A tryptophan on a short strand is the most distinctive residue of this site on the DUF4248 domain-containing protein from Bacteroides caccae. Nearby helices and loops complete the surface, and the binder is a nanobody. All structures and binding outcomes here are computed, and none has been checked by experiment.

Target sequence: MKKVKEIDDEDEWSIKGFKSFSIAAVEYFPEYTSTDAAIKRMRHDIENDAQLLADLKPTHYTHKTARLSPKQQCILFTTWGPPEIKLRGHDETPENQK

Starting nanobody: QVQLVESGGGLVQAGGSLRLSCAASERTSGIAAMGWFRQAPGKEREFVAAINAYGNRTDYADSVKGRFTISRDNNKNTISLQMNSLKPEDTAVYYCAAFTASEGDDTIIIKIHWGQGTQVTVSS

Modelled complex:
């Protein structure tokens, strides 16, 4: 069961500045005990999601990106939700084959 | 400010089904995810299900997996929760939630917006 940030205390918070890609990966993929495995999984999921990768292109995301700008973090949050919920991708429709 | 309007709660016998709906205000930009939480009397509000903006990523609490299905109508910015095989333990107030993210000066501002809640009561 996922737990969001303390709902009773605050309905708003902020993320300031750049975030290490490795920290984001561990947050999104906490099931991995190796930071390197979490990083590989996160890059795989970004680069195999055509819409997400297209959204990140103007931010200059590459396979070597080591830090996430606030804009990149926002794009990930919009696509995957907050890390605490950990939304999983699935193929909902056959139209993804077109 | 996002405003959420819930519908579909009510009384149902155990084993029955209900469909909850939640419509977000017409301003839909910035909503990263929407979902459902529930709160039974004397308990903390708990996660039930969530779906992302594209509608292609979902998550469920273990207690509802296989019985509940969340979906999103991208044209109306409306989510639904189809609740099947209901149990008395599912009795609670169900809250729609919307998670927004916006970019500030070197920051990302995250907000949770709550609906008013709708009562679901499952009788044995």
């Amino acid at each position: 069961m996922k737990k969001v940030k303390e709902i009773d205390d605050e309905d708003e918070w902020s993320i300031k500045g750049f975030k290490s890609f490795s920290i984001a990966a561990v947050e999104y993929f906490p099931e991995y005990t190796s930071t390197d495995a979490a990083i590989k999984r996160m890059r795989h999921d970004i680069e195999n999601d055509a819409q997400l990768l297209a959204d990140l292109k103007p931010t200059h995301y590459t396979h070597k990106t080591a830090r996430l700008s606030p804009k990149q973090q926002c794009i990930l949050f919009t696509t995957w939700g907050p890390p605490e919920i950990k939304l999983r991708g699935h193929d909902e429709t056959p139209e993804n084959q077109k | 400010q996002v405003q959420l309007v819930e519908s579909g709660g009510g009384l149902v016998q155990a084993g029955g089904s209900l469909r909850l709906s939640c419509a977000a205000s017409e301003r839909t930009s910035g909503i990263a995810a929407m979902g459902w939480f529930r709160q039974a009397p004397g308990k903390e509000r708990e996660f039930v299900a969530a779906i992302n903006a594209y509608g292609n990523r979902t998550d469920y609490a273990d207690s509802v997996k296989g019985r509940f299905t969340i979906s999103r109508d991208n044209n109306k910015n409306t989510i639904s929760l189809q609740m099947n095989s209901l149990k008395p333990e599912d009795t609670a107030v169900y809250y729609c939630a919307a998670f927004t993210a916006s970019e500030g000066d070197d920051t990302i501002i995250i907000k949770i917006h709550w609906g008013q809640g709708t009562q679901v009561t499952v009788s044995s």

Numbering runs sequentially along each chain rather than by an antibody scheme. Residues belong to the binder unless marked as the target's. Each trial edits the parent, meaning the best design so far.

Trial 1. Does A32->R/N56->Y strengthen predicted binding? A32 in CDR1 rests on target F77, while N56 in CDR2 has no steady partner.

Result: No, predicted binding roughly matches the parent's. The variant cannot be placed reliably, so its contacts are unknown. The parent stays.

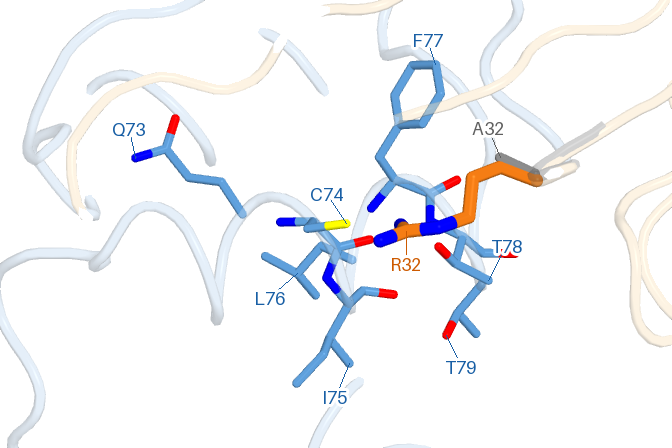
A32->R, laid onto the parent's pose near target F77 and T78, with the old side chain gray, the new one orange and target residues blue. Dashes in these pictures mark polar contacts in a single prediction; some don't hold up in repeat predictions, and the text doesn't count them.

Trial 2. Is S102->R a predicted gain or loss? S102 in CDR3 makes no lasting contact with the target.

Result: Seemingly a wash. The modelled pose is too uncertain to show whether arginine finds a partner, and the edit is dropped.

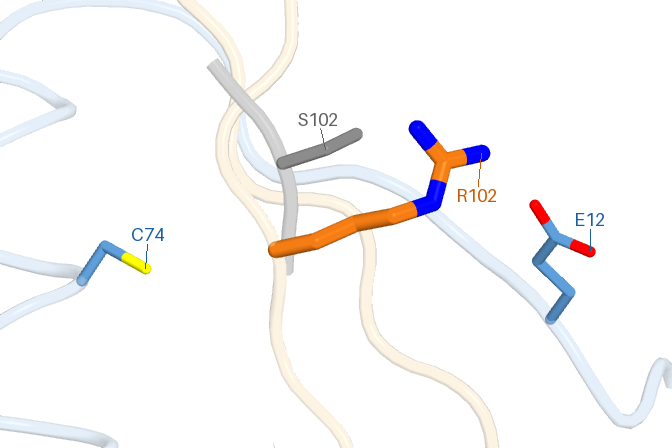
S102->R near target E12 and C74.

Trial 3. Up, down or flat: where does R57->K send predicted binding? R57 in CDR2 lies against target W80 and R88.

Result: Flat. Lysine preserves the positive charge, which may explain the tie, but no dependable pose emerges. Arginine stays.

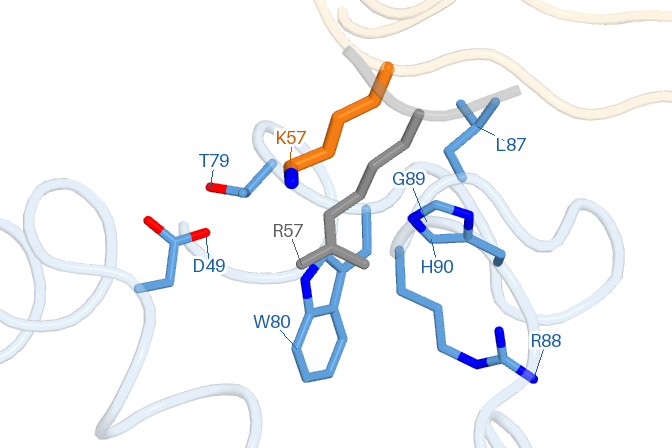
R57->K near target D49, W80 and R88.

Trial 4. Any predicted benefit from Y54->R/I108->V? Y54 in CDR2 hydrogen-bonds to target D55 and touches target T79. I108 in CDR3 pairs its backbone with target I15 and packs against target P70, Q73 and C74.

Result: Yes, a predicted benefit, and both edits carry forward. R54 forms a salt bridge with target D49 and touches target Q51 and T79. The smaller V108 keeps its predecessor's contacts except, in this model, target Q73. The charge pair is a plausible cause, though neither edit is tested alone.

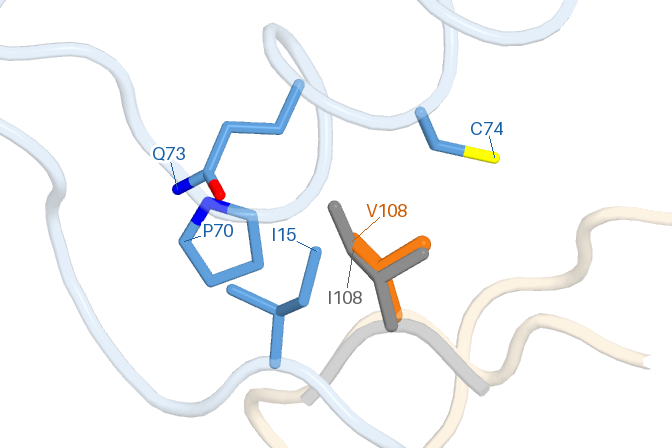
I108->V beside target I15, P70, Q73 and C74.

Trial 5. Does I110->F make the modelled binding weaker? I110 in CDR3 pairs its backbone with target W13 and sits against target W13, I15 and F77.

Result: Not weaker but stronger in the prediction, so this becomes the parent. F110 keeps the same partners, and R57 gains a salt bridge with target D49. A flat aromatic ring probably fills this hydrophobic patch better than isoleucine does.

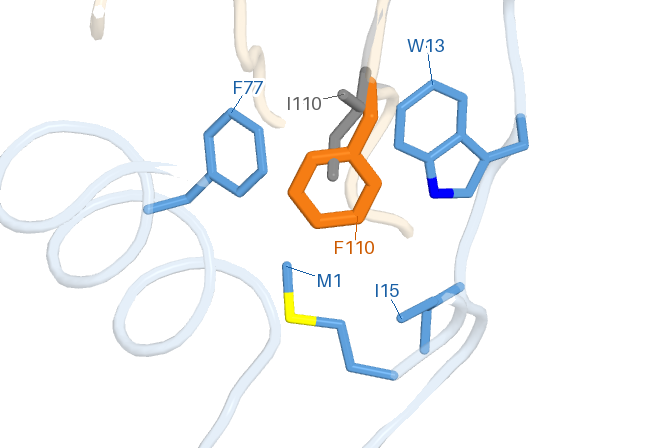
I110->F among target W13, I15 and F77.

Trial 6. Is predicted binding worse after R57->Y/D59->E/V108->Y? R57 now bridges to target D49, hydrogen-bonds to the backbone of target L87 and lies along target L87 to G89. D59 in CDR2 touches target I85 and K86, and V108 meets target P70, Q73 and C74.

Result: Yes, it is predicted to bind worse and is discarded. Y57 touches only target W80, and E59 grazes target R88. Y108 keeps its backbone bond but trades target Q73 for K71, while D106 loses its backbone bond to target G17. Lost polar contacts or crowding at 108 could each be responsible.

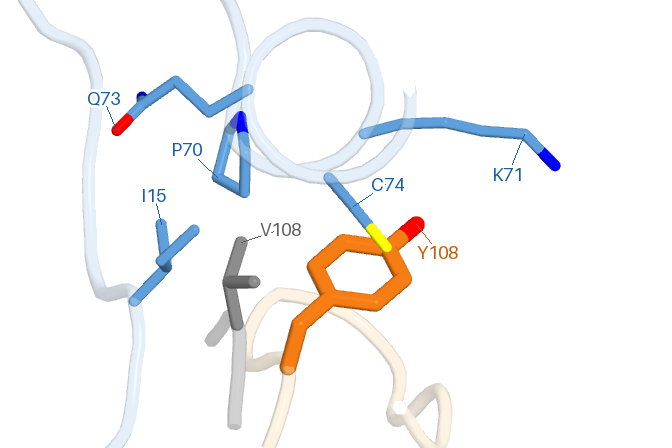
V108->Y beside target P70, K71 and C74.

Trial 7. Does A32->F bring stronger predicted binding? In this parent, A32 touches target F77 and T78.

Result: No, predicted binding weakens, and alanine stays. F32 meets the same residues, but the binder shifts. F99 loses target F77, and D59 loses target I85 and K86. The rigid ring may displace its neighbours, although size alone is an uncertain explanation, since the earlier variant with arginine here tied.

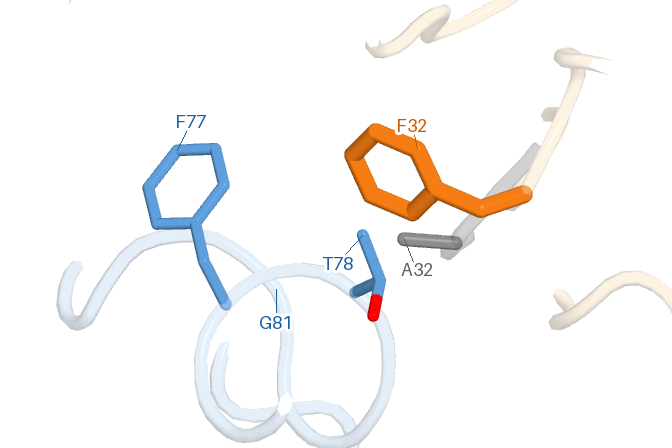
A32->F beside target F77, T78 and G81.

Trial 8. Would you call F110->W a predicted gain or loss? F110 sits against target W13, I15 and F77.

Result: Seemingly a loss, so the parent stands. W110 retains those partners and the backbone bond, but the pose moves and R57 loses its salt bridge. The double ring may be more than this patch comfortably holds.

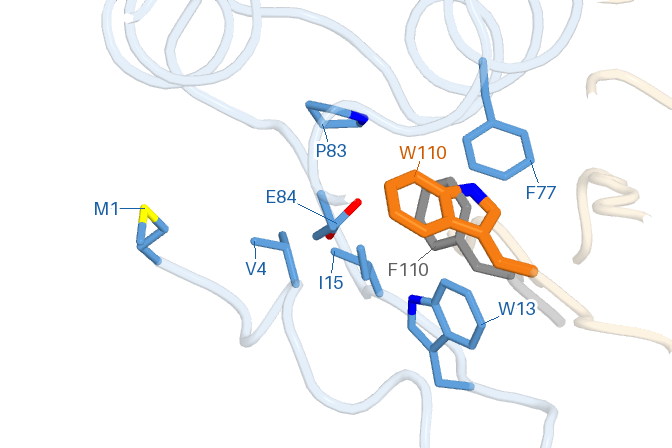
F110->W among target W13, I15, F77 and P83.

Trial 9. Up, down or flat: how does I51->T affect predicted binding? I51 in CDR2 only brushes target L87.

Result: Flat, and the edit is not kept. T51 has no steady partner, D59 loses target I85, and the bridge from R57 to target D49 disappears. The tie suggests that these contacts are dispensable.

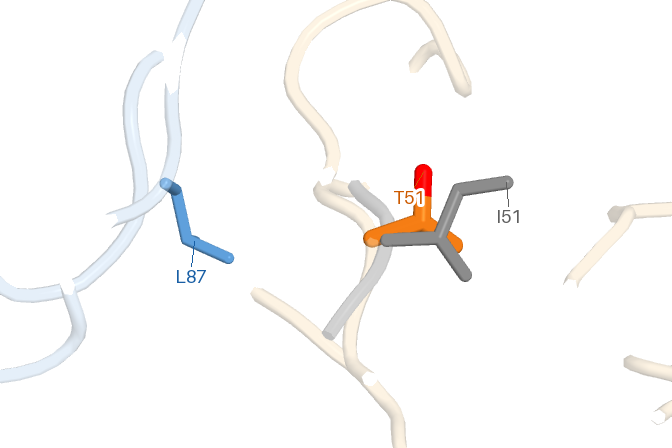
I51->T near target L87.

Trial 10. Is any binding benefit expected from A101->P? A101 in CDR3 rests on target F77.

Result: None. It is a large predicted liability and is rejected. With no trustworthy pose, contacts cannot explain the drop. Proline restricts the backbone and lacks an amide hydrogen, so it may distort CDR3.

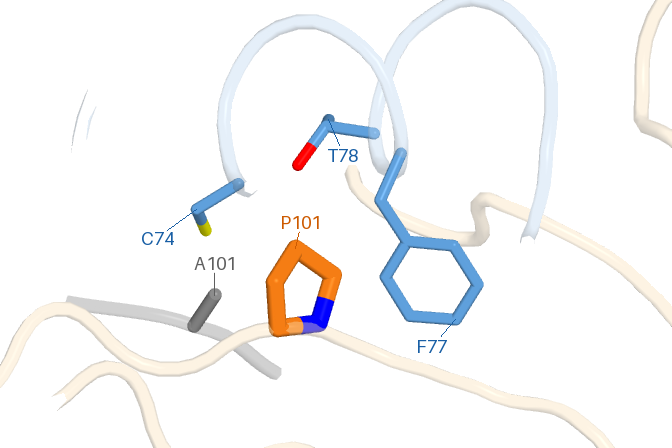
A101->P near target C74, F77 and T78.

Trial 11. Does A33->T weaken modelled binding? A33 in CDR1 makes only glancing contact with target L87.

Result: No, modelled binding strengthens, and this is the new parent. T33 touches target G81 and hydrogen-bonds to its backbone. The binder resettles so that F37, F47 and F99 gather on target L87, while F47 leaves target I85 and R57 loses target D49 and L87. Threonine's hydroxyl, which alanine lacks, probably helps anchor this arrangement.

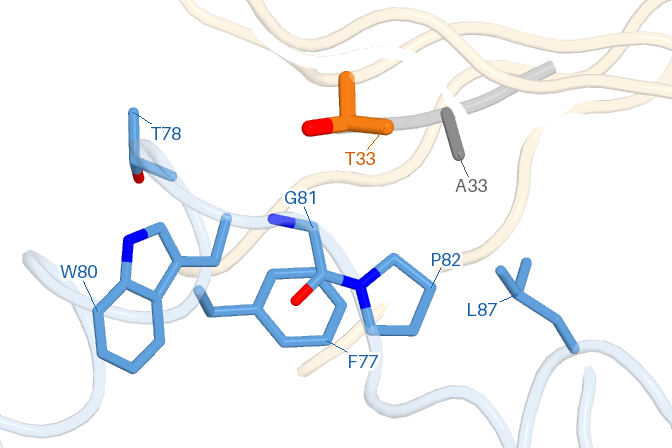
A33->T near target G81, P82 and L87.

Trial 12. With T33 in place, is predicted binding worse after F110->W? F110 still meets target W13, I15 and F77.

Result: Yes, it is predicted to bind far worse, and phenylalanine stays. W110 keeps the local contacts, yet F37, F47 and F99 all lose target L87, with F47 returning to target I85. Extra bulk here seems to disturb packing elsewhere.

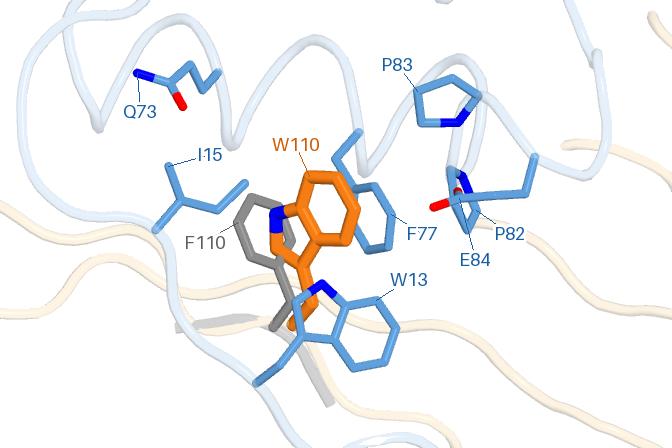
F110->W among target W13, I15, F77 and P82.

Trial 13. Does K111->R/I112->L improve predicted binding? In CDR3, K111 touches target E12. I112 pairs its backbone with target D11 and packs against target D11 and W13.

Result: No, predicted binding weakens, and both edits are dropped. R111 gains a salt bridge with target E12, and T58 a backbone bond with target R88. However, L112 loses target W13, and the three phenylalanines leave target L87. The lost packing may outweigh the new polar contacts.

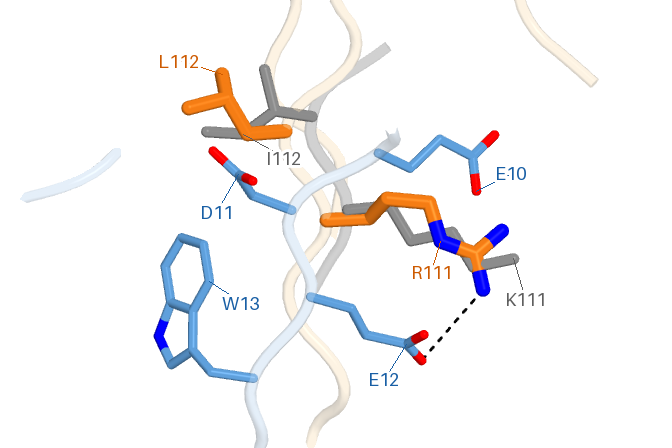
K111->R/I112->L beside target D11, E12 and W13.

Trial 14. Is S102->R/D106->G a gain or a loss in the prediction? S102 skims target C74, and D106 in CDR3 pairs its backbone with target G17.

Result: Seemingly neither, so the parent is unchanged. R102 only grazes target E12 and C74, and T33 adds a backbone bond with target T78. G106 keeps the bond to target G17, which needs no side chain.

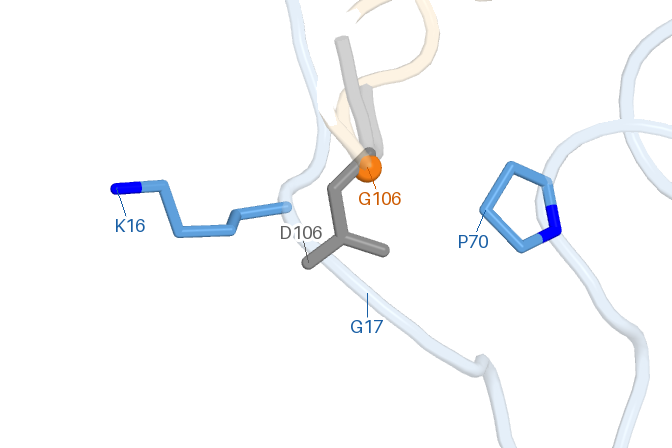
D106->G near target K16, G17 and P70.

Trial 15. Up, down or flat: what does T100->N/D106->S do to predicted binding? T100 in CDR3 lightly touches target F77, and D106 bonds to target G17.

Result: Down, and neither edit is kept. Both positions retain their contacts, but R54 loses its bridge to target D49, and F37 and F47 leave target L87, despite new contacts from T33. The tie with G106 casts some suspicion on N100, without proving it responsible.

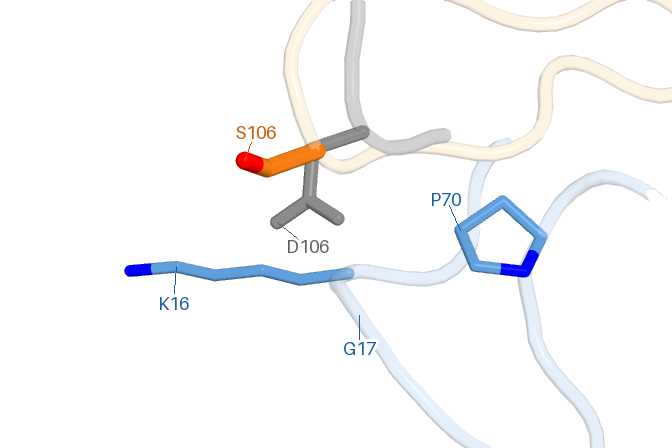
D106->S near target K16, G17 and P70.

Trial 16. Any predicted benefit from S29->F/G30->S/T107->E? S29 and G30 in CDR1 have no steady partners. T107 in CDR3 brushes target S14, I15, K16 and P70.

Result: Yes, a predicted benefit, and all three carry forward. E107 settles against target K16, where its negative charge may help, though no salt bridge is seen. T33 adds target P82, and F37 loses target L87. F29 and S30 remain out of steady contact but could shape CDR1, so the credit cannot be assigned.

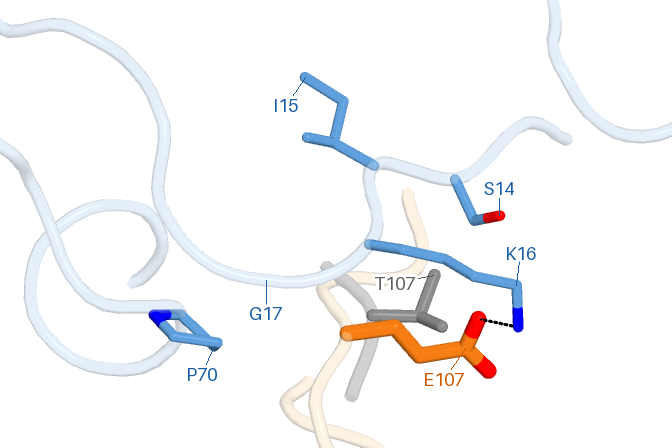
T107->E near target S14, I15 and K16.

This last variant is the best overall, carrying S29->F/G30->S/A33->T/Y54->R/T107->E/V108 in place of I108/I110->F. It is predicted to bind far better than the starting design, with moderate confidence in the modelled interface.

Final nanobody: QVQLVESGGGLVQAGGSLRLSCAASERTFSIATMGWFRQAPGKEREFVAAINARGNRTDYADSVKGRFTISRDNNKNTISLQMNSLKPEDTAVYYCAAFTASEGDDEVIFKIHWGQGTQVTVSS

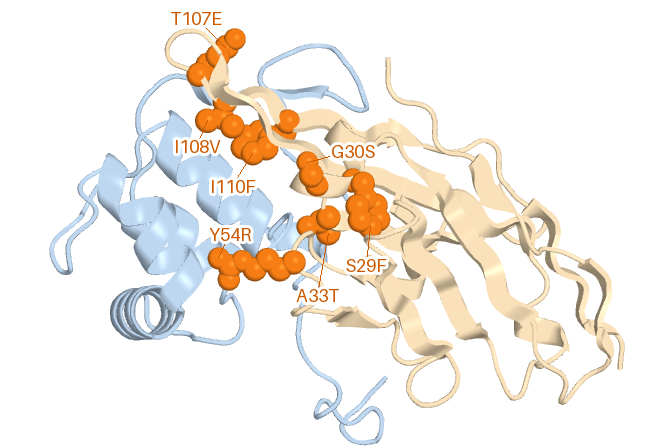
The final complex, with the target pale blue, the binder pale orange and side chains that differ from the start as orange spheres.

The predictions favor a CDR3 that runs alongside the target's strand, with backbone bonds from 106, 108, 110 and 112 to target G17, I15, W13 and D11. Phenylalanine suits 110, against target W13, I15 and F77. The best design also has a compact valine at 108, isoleucine at 112 against target W13, and F99 and A101 on target F77.

Around this hydrophobic core, they favor threonine at 33 beside target G81 and P82. Arginine at 54 facing target D49 and glutamate at 107 facing target K16 fit the local charges, though each arrives with other edits. N52 hydrogen-bonds to the backbone of target T79, and D59 bridges to target R88.

They argue against tryptophan at 110, phenylalanine at 32 and, emphatically, proline at 101. An added salt bridge does not guarantee a predicted gain, and an edit that keeps its own contacts can still cost packing elsewhere.